# Fitting a nanobody to a PaaI family thioesterase

A lone tyrosine is the only aromatic residue in this patch of strands and loops on a PaaI family thioesterase from Eubacteriales. Our binder is a nanobody, and a script picks its changes. Nothing here was measured in a lab: structures and binding effects alike are computational predictions.

Target: MVDLNLLEAGNVWKFIGMEIVRNSEGRPGVQVINTNNLRQVYGAMHGGIISMAVDAAGAVVVNEHVGRDFAVSTVELKVNYLLPVIDSDIVVYAKIVKKGKRLMVTTVEVLDNMANIVAVGIVTYIVKPIDNSSK

Starting nanobody: QVQLVESGGGLVQAGDSLRLSCAASGRTVFIEAMGWFRQAPGKERERVASIELTGDSTDYADSVKGRFTISRDNAKRTLYLQMNTLKPEDTAVYYCAAYGLRNKVYWGQGTQVTVSS

Here is the predicted structure of the unmutated complex.
């Protein structure tokens, strides 16, 4: 299993208050606490923050799937913003929908605190072996 | 900091229907599931129905299956319990519950349902 604590320790994750959470079934997701610094000029959570959480949630699921012997990088991210996030945090869950040799495709749902779907995304990751052997 | 307020209880005759409502207000936290519990005099509080807010999966106690329906509206700030074909044994205080992360549970104050024969 990849050390998901390294993802949470990242400076950007700490800066926006992004953490890994698990539901009652143990499924991993990403939560962003909606602090004032994350809001756009009209008071809703900035779409860029939501997009970072979408990318992170996919990365968590892909890293958990491929394990410590692979590096994971985002190739492409698309997000559709469906509802404004005003007085709510977000929790984001991803699902792998395609497992290629080098590419993983995920779909992502962004939920507010009442589990309304506030955004959806699709994210493509490239996975590459980390050479842990001398050969 | 979530506050849950139940309404819709009352006195009814056996065979009647009631619809309970639970309004959620206050500072929001993530809620992964909500449910209805009941407590009759001298009895332990028991689960009646629950709904997982991701995917809308529902679950019911055997004693109410087919008679009670849990649901929520599109705004998802209100939980409902439709109670059909009420029986005297359904008499209880009904409580709304919301389940946050890490097993945090928020309770309402309860609403009385009394079913006379």
């Amino acid at each position: 299993m990849v050390d998901l604590n390294l993802l949470e320790a990242g400076n950007v994750w700490k800066f926006i208050g992004m953490e890994i959470v698990r539901n009652s079934e143990g499924r991993p997701g990403v939560q962003v606490i909606n602090t004032n610094n994350l809001r756009q000029v009209y008071g809703a959570m900035h779409g860029g923050i939501i997009s970072m959480a979408v990318d992170a949630a996919g990365a968590v699921v892909v890293n958990e799937h491929v394990g410590r012997d692979f590096a994971v990088s985002t190739v492409e991210l698309k997000v559709n913003y469906l509802l404004p996030v005003i007085d709510s945090d977000i929790v984001v869950y991803a699902k792998i929908v395609k497992k290629g040799k080098r590419l993983m495709v995920t779909t992502v749902e962004v939920l507010d605190n009442m589990a309304n779907i506030v955004a959806v995304g699709i994210v493509t990751y490239i996975v590459k072996p980390i050479d842990n052997s001398s050969k | 900091q979530v506050q849950l307020v139940e309404s819709g209880g009352g006195l009814v005759q056996a065979g009647d229907s009631l619809r309970l409502s639970c309004a959620a207000s206050g500072r929001t936290v993530f809620i992964e599931a909500m449910g209805w519990f009941r407590q009759a005099p001298g009895k332990e509080r028991e689960r009646v129905a629950s709904i997982e807010l991701t995917g809308d999966s529902t679950d019911y106690a055997d004693s109410v299956k087919g008679r009670f329906t849990i649901s929520r509206d599109n705004a998802k700030r209100t939980l409902y319990l439709q109670m059909n074909t009420l029986k005297p044994e359904d008499t209880a205080v009904y409580y709304c519950a919301a389940y946050g992360l890490r097993n945090k549970v928020y309770w309402g104050q309860g609403t009385q349902v009394t079913v006379s024969s």

Numbering runs sequentially along each chain, without an antibody scheme. Changes are always to the binder, which starts with no reliably predicted position on the target.

## Step 1: Arg27Phe and Ile31Val

Problem: What do Arg27Phe and Ile31Val, both in CDR1, do to binding?

Solution: They greatly strengthen predicted binding, and both are kept. The nanobody now settles in place. Phe27 rests against target Asn113 and Met114, with a backbone hydrogen bond to Asn113, while Val31 bonds to Asn113 backbone to backbone. An aromatic ring suits methionine's greasy side chain, but the changes came together and share the credit.

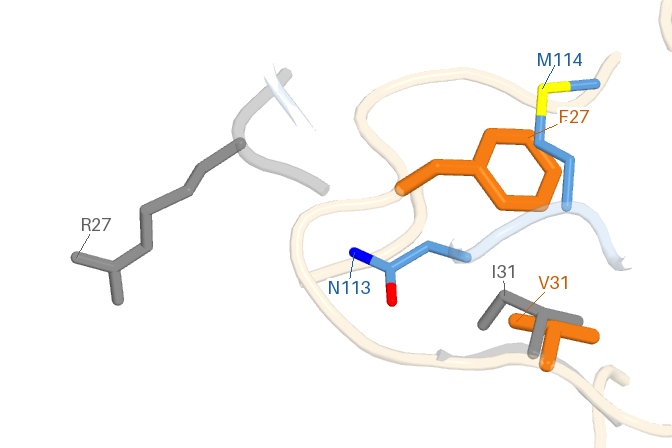
Ile31Val and Arg27Phe by target Asn113 and Met114, with old side chains gray, new ones orange and target residues blue. Dashes in these pictures mark polar contacts in a single prediction; the discussion ignores those that don't recur across predictions.

## Step 2: Phe30Ala and Gly55His

Problem: Up, down, or flat: binding after Phe30Ala in CDR1 and Gly55His in CDR2?

Solution: Up, by prediction, and both carry forward. Phe30 lay across target Val91, Leu111, Asp112, Asn113 and Ala115; alanine only grazes Val91 and Asn113. Gly55 had no lasting contact, whereas His55 hydrogen-bonds to target Glu109.

Binder Glu32 also switches from target Ser24 to Tyr93, Thr54 bonds to target Ala115's backbone, and binder Glu52 no longer sits near the like-charged target Glu25. Either change could drive the gain.

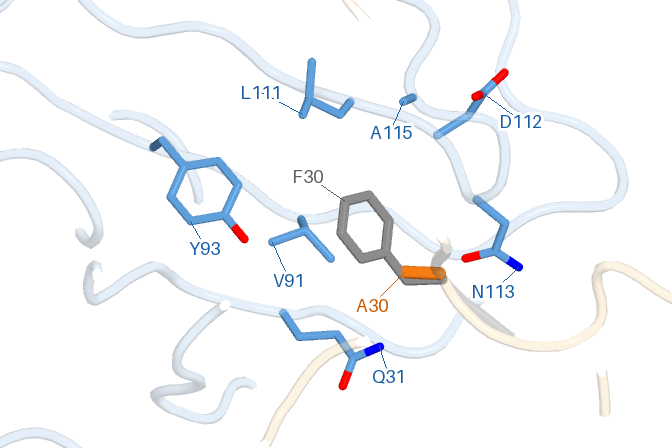
Phe30Ala near target Val91, Leu111 and Asn113.

## Step 3: Leu101Pro

Problem: After Leu101Pro in CDR3, how well does this nanobody bind?

Solution: Probably far less well, so leucine stays. Leu101 nestles against target Val21 and Asn23; with proline, no dependable complex emerges. The shorter, rigid residue plausibly loses that fit and may distort the loop.

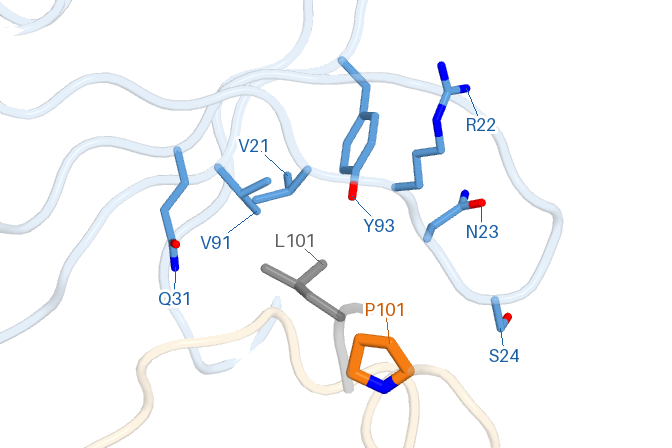
Leu101Pro near target Val21 and Asn23.

## Step 4: Glu32Asp

Problem: Does Glu32Asp in CDR1 make the nanobody less effective at binding?

Solution: No, it is predicted to be more effective, and becomes the best design so far. Glu32 leaned on target Tyr93 and hydrogen-bonded to it. Asp32 instead bonds to target Ser24's side chain and backbone, and Ala30 settles against target Asn113. One carbon shorter, the acid seems better placed for the serine.

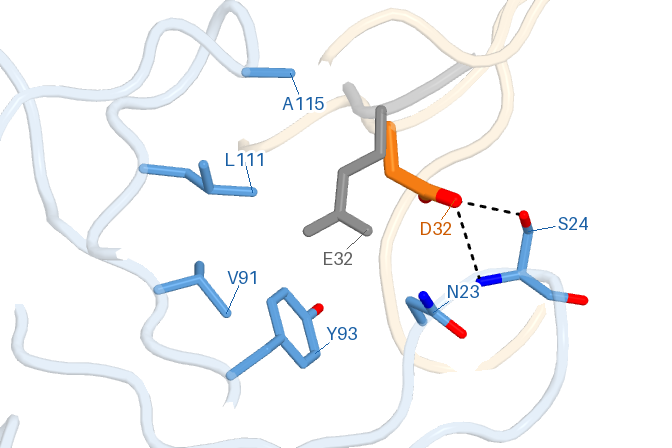
Glu32Asp near target Ser24 and Tyr93.

## Step 5: Phe27Arg and Ala30Phe

Problem: What do Phe27Arg and Ala30Phe do to binding?

Solution: They weaken predicted binding and are dropped. Arg27 loses the hold on target Asn113 and Met114. Phe30 covers target Val91, Leu111 and Ala115 as well as Asn113, but Asp32 lets go of target Ser24, and Leu101 of target Asn23. The extra greasy contact apparently cannot offset these losses.

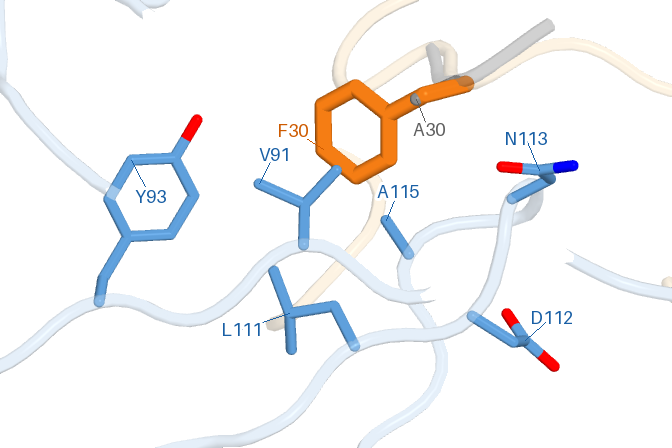
Ala30Phe near target Val91, Leu111 and Asn113.

## Step 6: Leu53Phe and Gly100Ser

Problem: Up, down, or flat: binding after Leu53Phe in CDR2 and Gly100Ser in CDR3?

Solution: Sharply down in the prediction; neither is kept. Leu53 only brushed target Met114 and Ala115, and Gly100 target Asn23 and Ser24, yet the variant cannot be placed reliably. Either larger residue might crowd the interface.

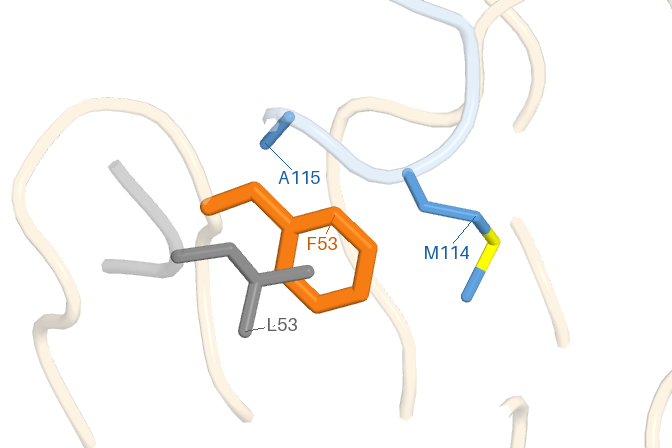
Leu53Phe near target Met114 and Ala115.

## Step 7: Phe27Ser

Problem: After Phe27Ser, how well does this nanobody bind?

Solution: Probably less well, so phenylalanine stays. Serine keeps neither the contact with target Met114 nor the backbone bond to Asn113. This single change suggests that the large nonpolar ring helps hold CDR1 against the target loop.

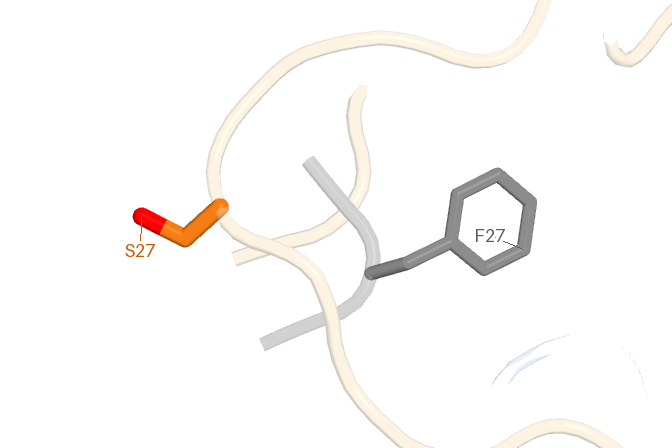
Phe27Ser, with the old binder laid onto the new pose and no target residue close enough to draw.

## Step 8: Ala30Phe and Asp32Ile

Problem: Do Ala30Phe and Asp32Ile make the nanobody less effective at binding?

Solution: Yes, far less by prediction, and both are discarded. Ala30 held target Asn113 and Asp32 held Ser24; now the complex is uncertain. Isoleucine's side chain cannot hydrogen-bond, a likely cost, though the ring may contribute.

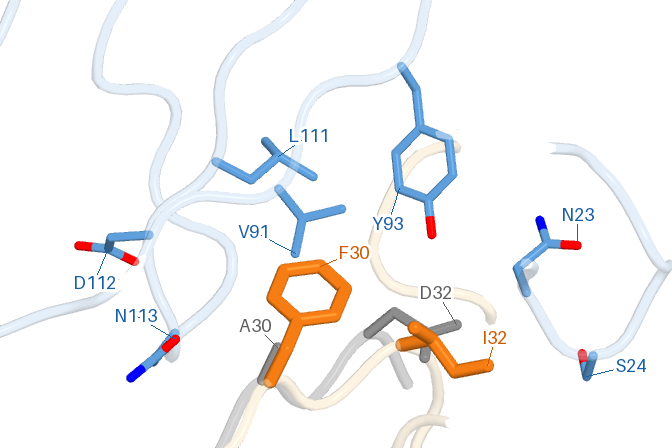
Ala30Phe and Asp32Ile near target Ser24, Tyr93 and Asn113.

## Step 9: Phe27Arg and Leu101Val

Problem: What do Phe27Arg and Leu101Val do to binding?

Solution: They greatly weaken predicted binding, so neither stays. No convincing pose remains. Arginine puts a charge where the ring met target Met114, and valine may be too short for target Val21 and Asn23.

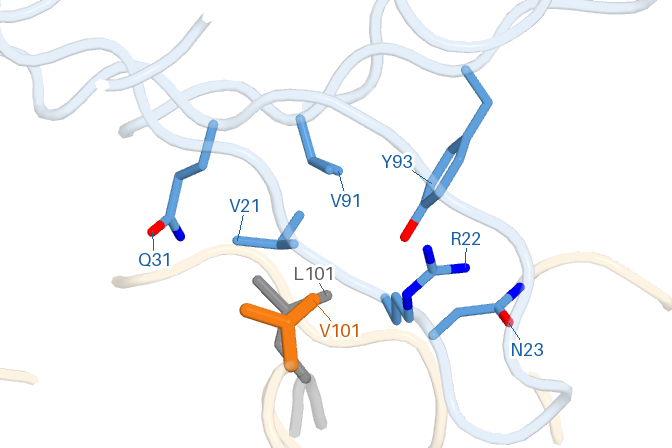
Leu101Val near target Val21 and Asn23.

## Step 10: Leu53Trp and Gly100Ser

Problem: Up, down, or flat: binding after Leu53Trp and Gly100Ser?

Solution: Predicted far down, and the pair is dropped. The original residues' faint contacts with the target hardly explain why the nanobody loses its place. Step 6 also carried Gly100Ser, so the aromatic rings cannot be judged separately.

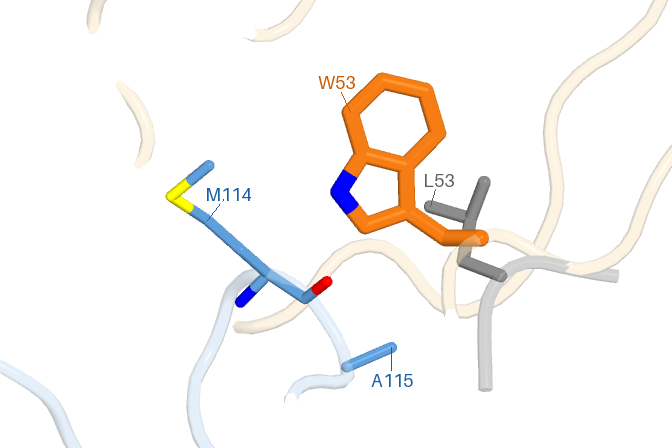
Leu53Trp near target Met114 and Ala115, with the variant laid onto the earlier pose.

## Step 11: Asp32Pro and Leu101Ala

Problem: After Asp32Pro and Leu101Ala, how well does this nanobody bind?

Solution: Probably far less well; the best design so far stands. The variant finds no settled position. Proline lacks the acid that bonded to target Ser24, and alanine lacks leucine's reach toward target Val21. Either loss might suffice.

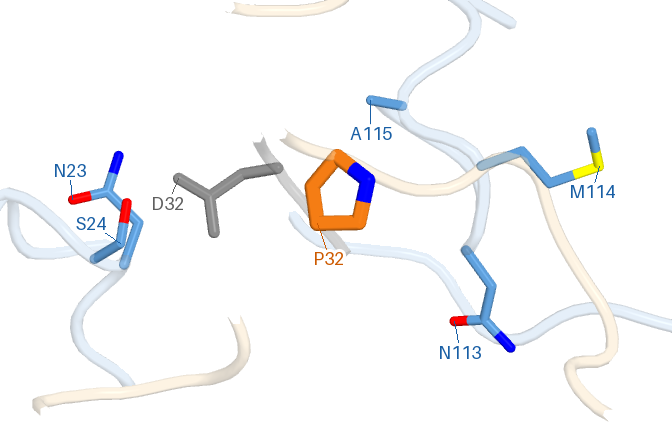
Asp32Pro near target Asn23 and Ser24, with the variant laid onto the earlier pose.

## Step 12: Val29Tyr

Problem: Does Val29Tyr in CDR1 make the nanobody less effective at binding?

Solution: Yes, it is predicted to be much less effective, so valine stays. Both residues merely skim target Asn113, and the contacts do not explain the drop.

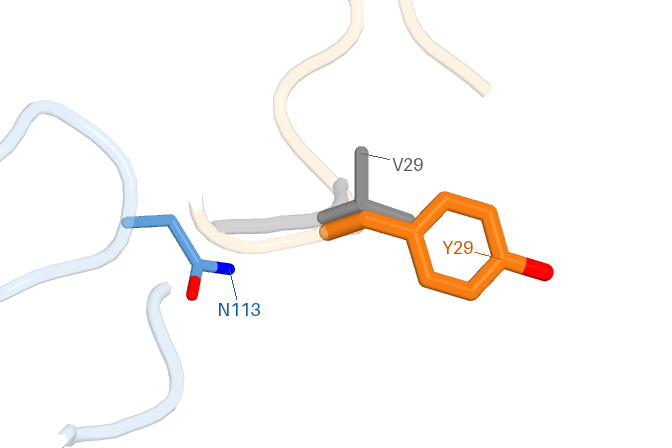
Val29Tyr beside target Asn113.

## Step 13: Ala30Phe and Asp32Glu

Problem: What do Ala30Phe and Asp32Glu do to binding?

Solution: They greatly weaken predicted binding and are set aside. Phe30 again spreads over target Val91, Leu111 and Ala115. Glu32 bonds to target Ser24's side chain but misses its backbone, while Tyr99 and Leu101 slip off target Ser24 and Asn23. As in step 5, a ring here accompanies a looser hold on that stretch.

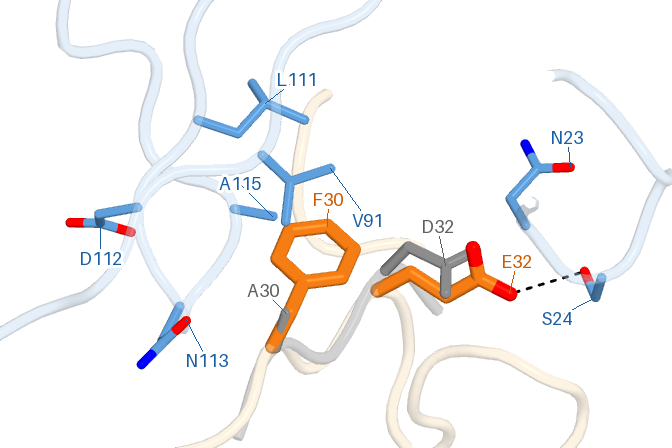
Ala30Phe and Asp32Glu near target Ser24, Val91 and Leu111.

## Step 14: Val31Ile and Asp32Asn

Problem: Up, down, or flat: binding after Val31Ile and Asp32Asn?

Solution: Steeply down by prediction; neither carries forward. The pose that bonded Val31 to target Asn113 and Asp32 to Ser24 is no longer dependable. Asparagine matches aspartate's size, so charge may matter, but the bulkier isoleucine could equally be responsible.

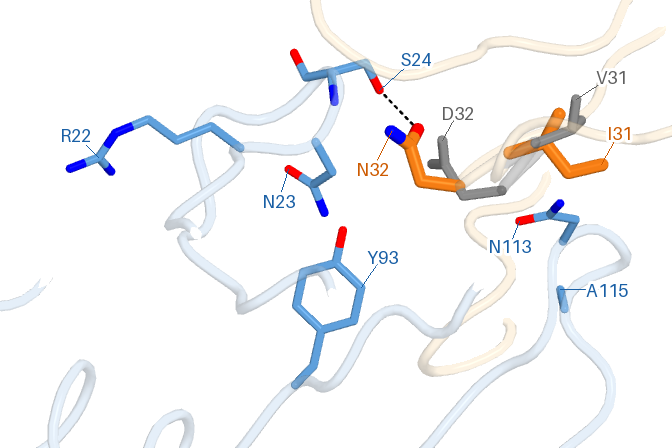
Val31Ile and Asp32Asn near target Ser24 and Asn113.

## Step 15: Asp32Ala

Problem: After Asp32Ala, how well does this nanobody bind?

Solution: Probably far less well, so aspartate stays. Removing the acid alone leaves no reliable complex, which suggests its hydrogen bonds to target Ser24 anchor the interface.

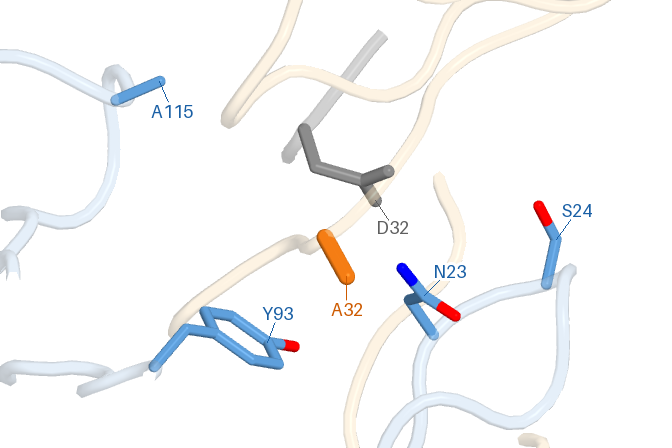
Asp32Ala near target Asn23 and Ser24.

## Step 16: Phe27Gln and Gly100Asn

Problem: Do Phe27Gln and Gly100Asn make the nanobody less effective at binding?

Solution: Yes, far less in the prediction, and both are dropped. The nanobody's placement becomes uncertain. Polar glutamine may suit target Met114 poorly, and asparagine may not fit where glycine skirted target Asn23 and Ser24.

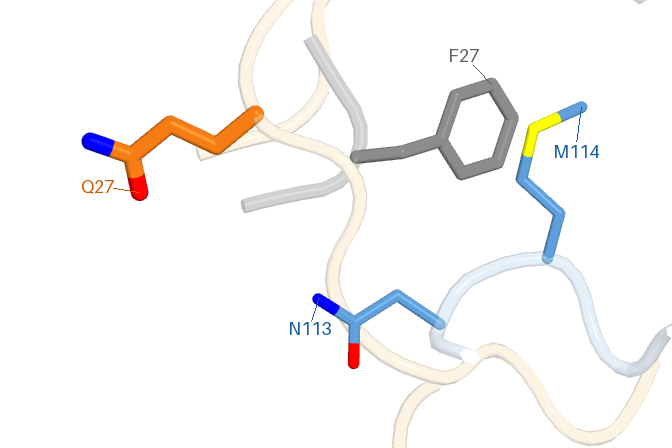
Phe27Gln near target Asn113 and Met114, with the variant laid onto the earlier pose.

## What this target wants

The best design comes from step 4 and carries Arg27Phe, Phe30Ala, Ile31Val, Glu32Asp and Gly55His. Its interface is confidently modelled, and its predicted binding far exceeds the starting nanobody's.

Final nanobody: QVQLVESGGGLVQAGDSLRLSCAASGFTVAVDAMGWFRQAPGKERERVASIELTHDSTDYADSVKGRFTISRDNAKRTLYLQMNTLKPEDTAVYYCAAYGLRNKVYWGQGTQVTVSS

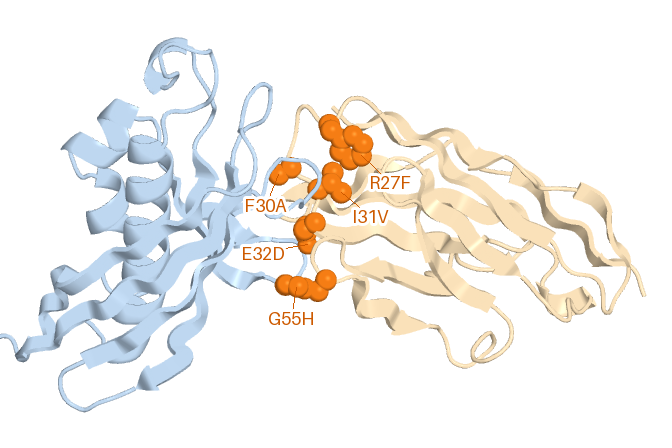
The final complex, with the target pale blue, the binder pale orange and side chains that differ from the start as orange spheres.

The predictions favor a CDR1 that bridges the target's Asn113 and Ser24 loops. That means an aromatic Phe27 against Met114, compact Ala30 and Val31 with backbones bonded to Asn113, and a short acid, Asp32, for Ser24.

In CDR3, they favor nonpolar Leu101 against target Val21 and Asn23. The remaining contacts were never tested alone. Binder Arg102 forms a salt bridge with target Glu19 and pairs backbones with Arg22, while Tyr99 rests on Ser24. In CDR2, His55 hydrogen-bonds to target Glu109, and Thr54 meets Ala115's backbone and Ile117. Framework Arg77 leans on target Met114.

The predictions argue against polar residues at binder position 27, tyrosine at 29, losing the aspartate at 32 and shrinking Leu101. Rings at 30 or 53 and replacements for Gly100 also look unfavorable, though these were only tried alongside other changes.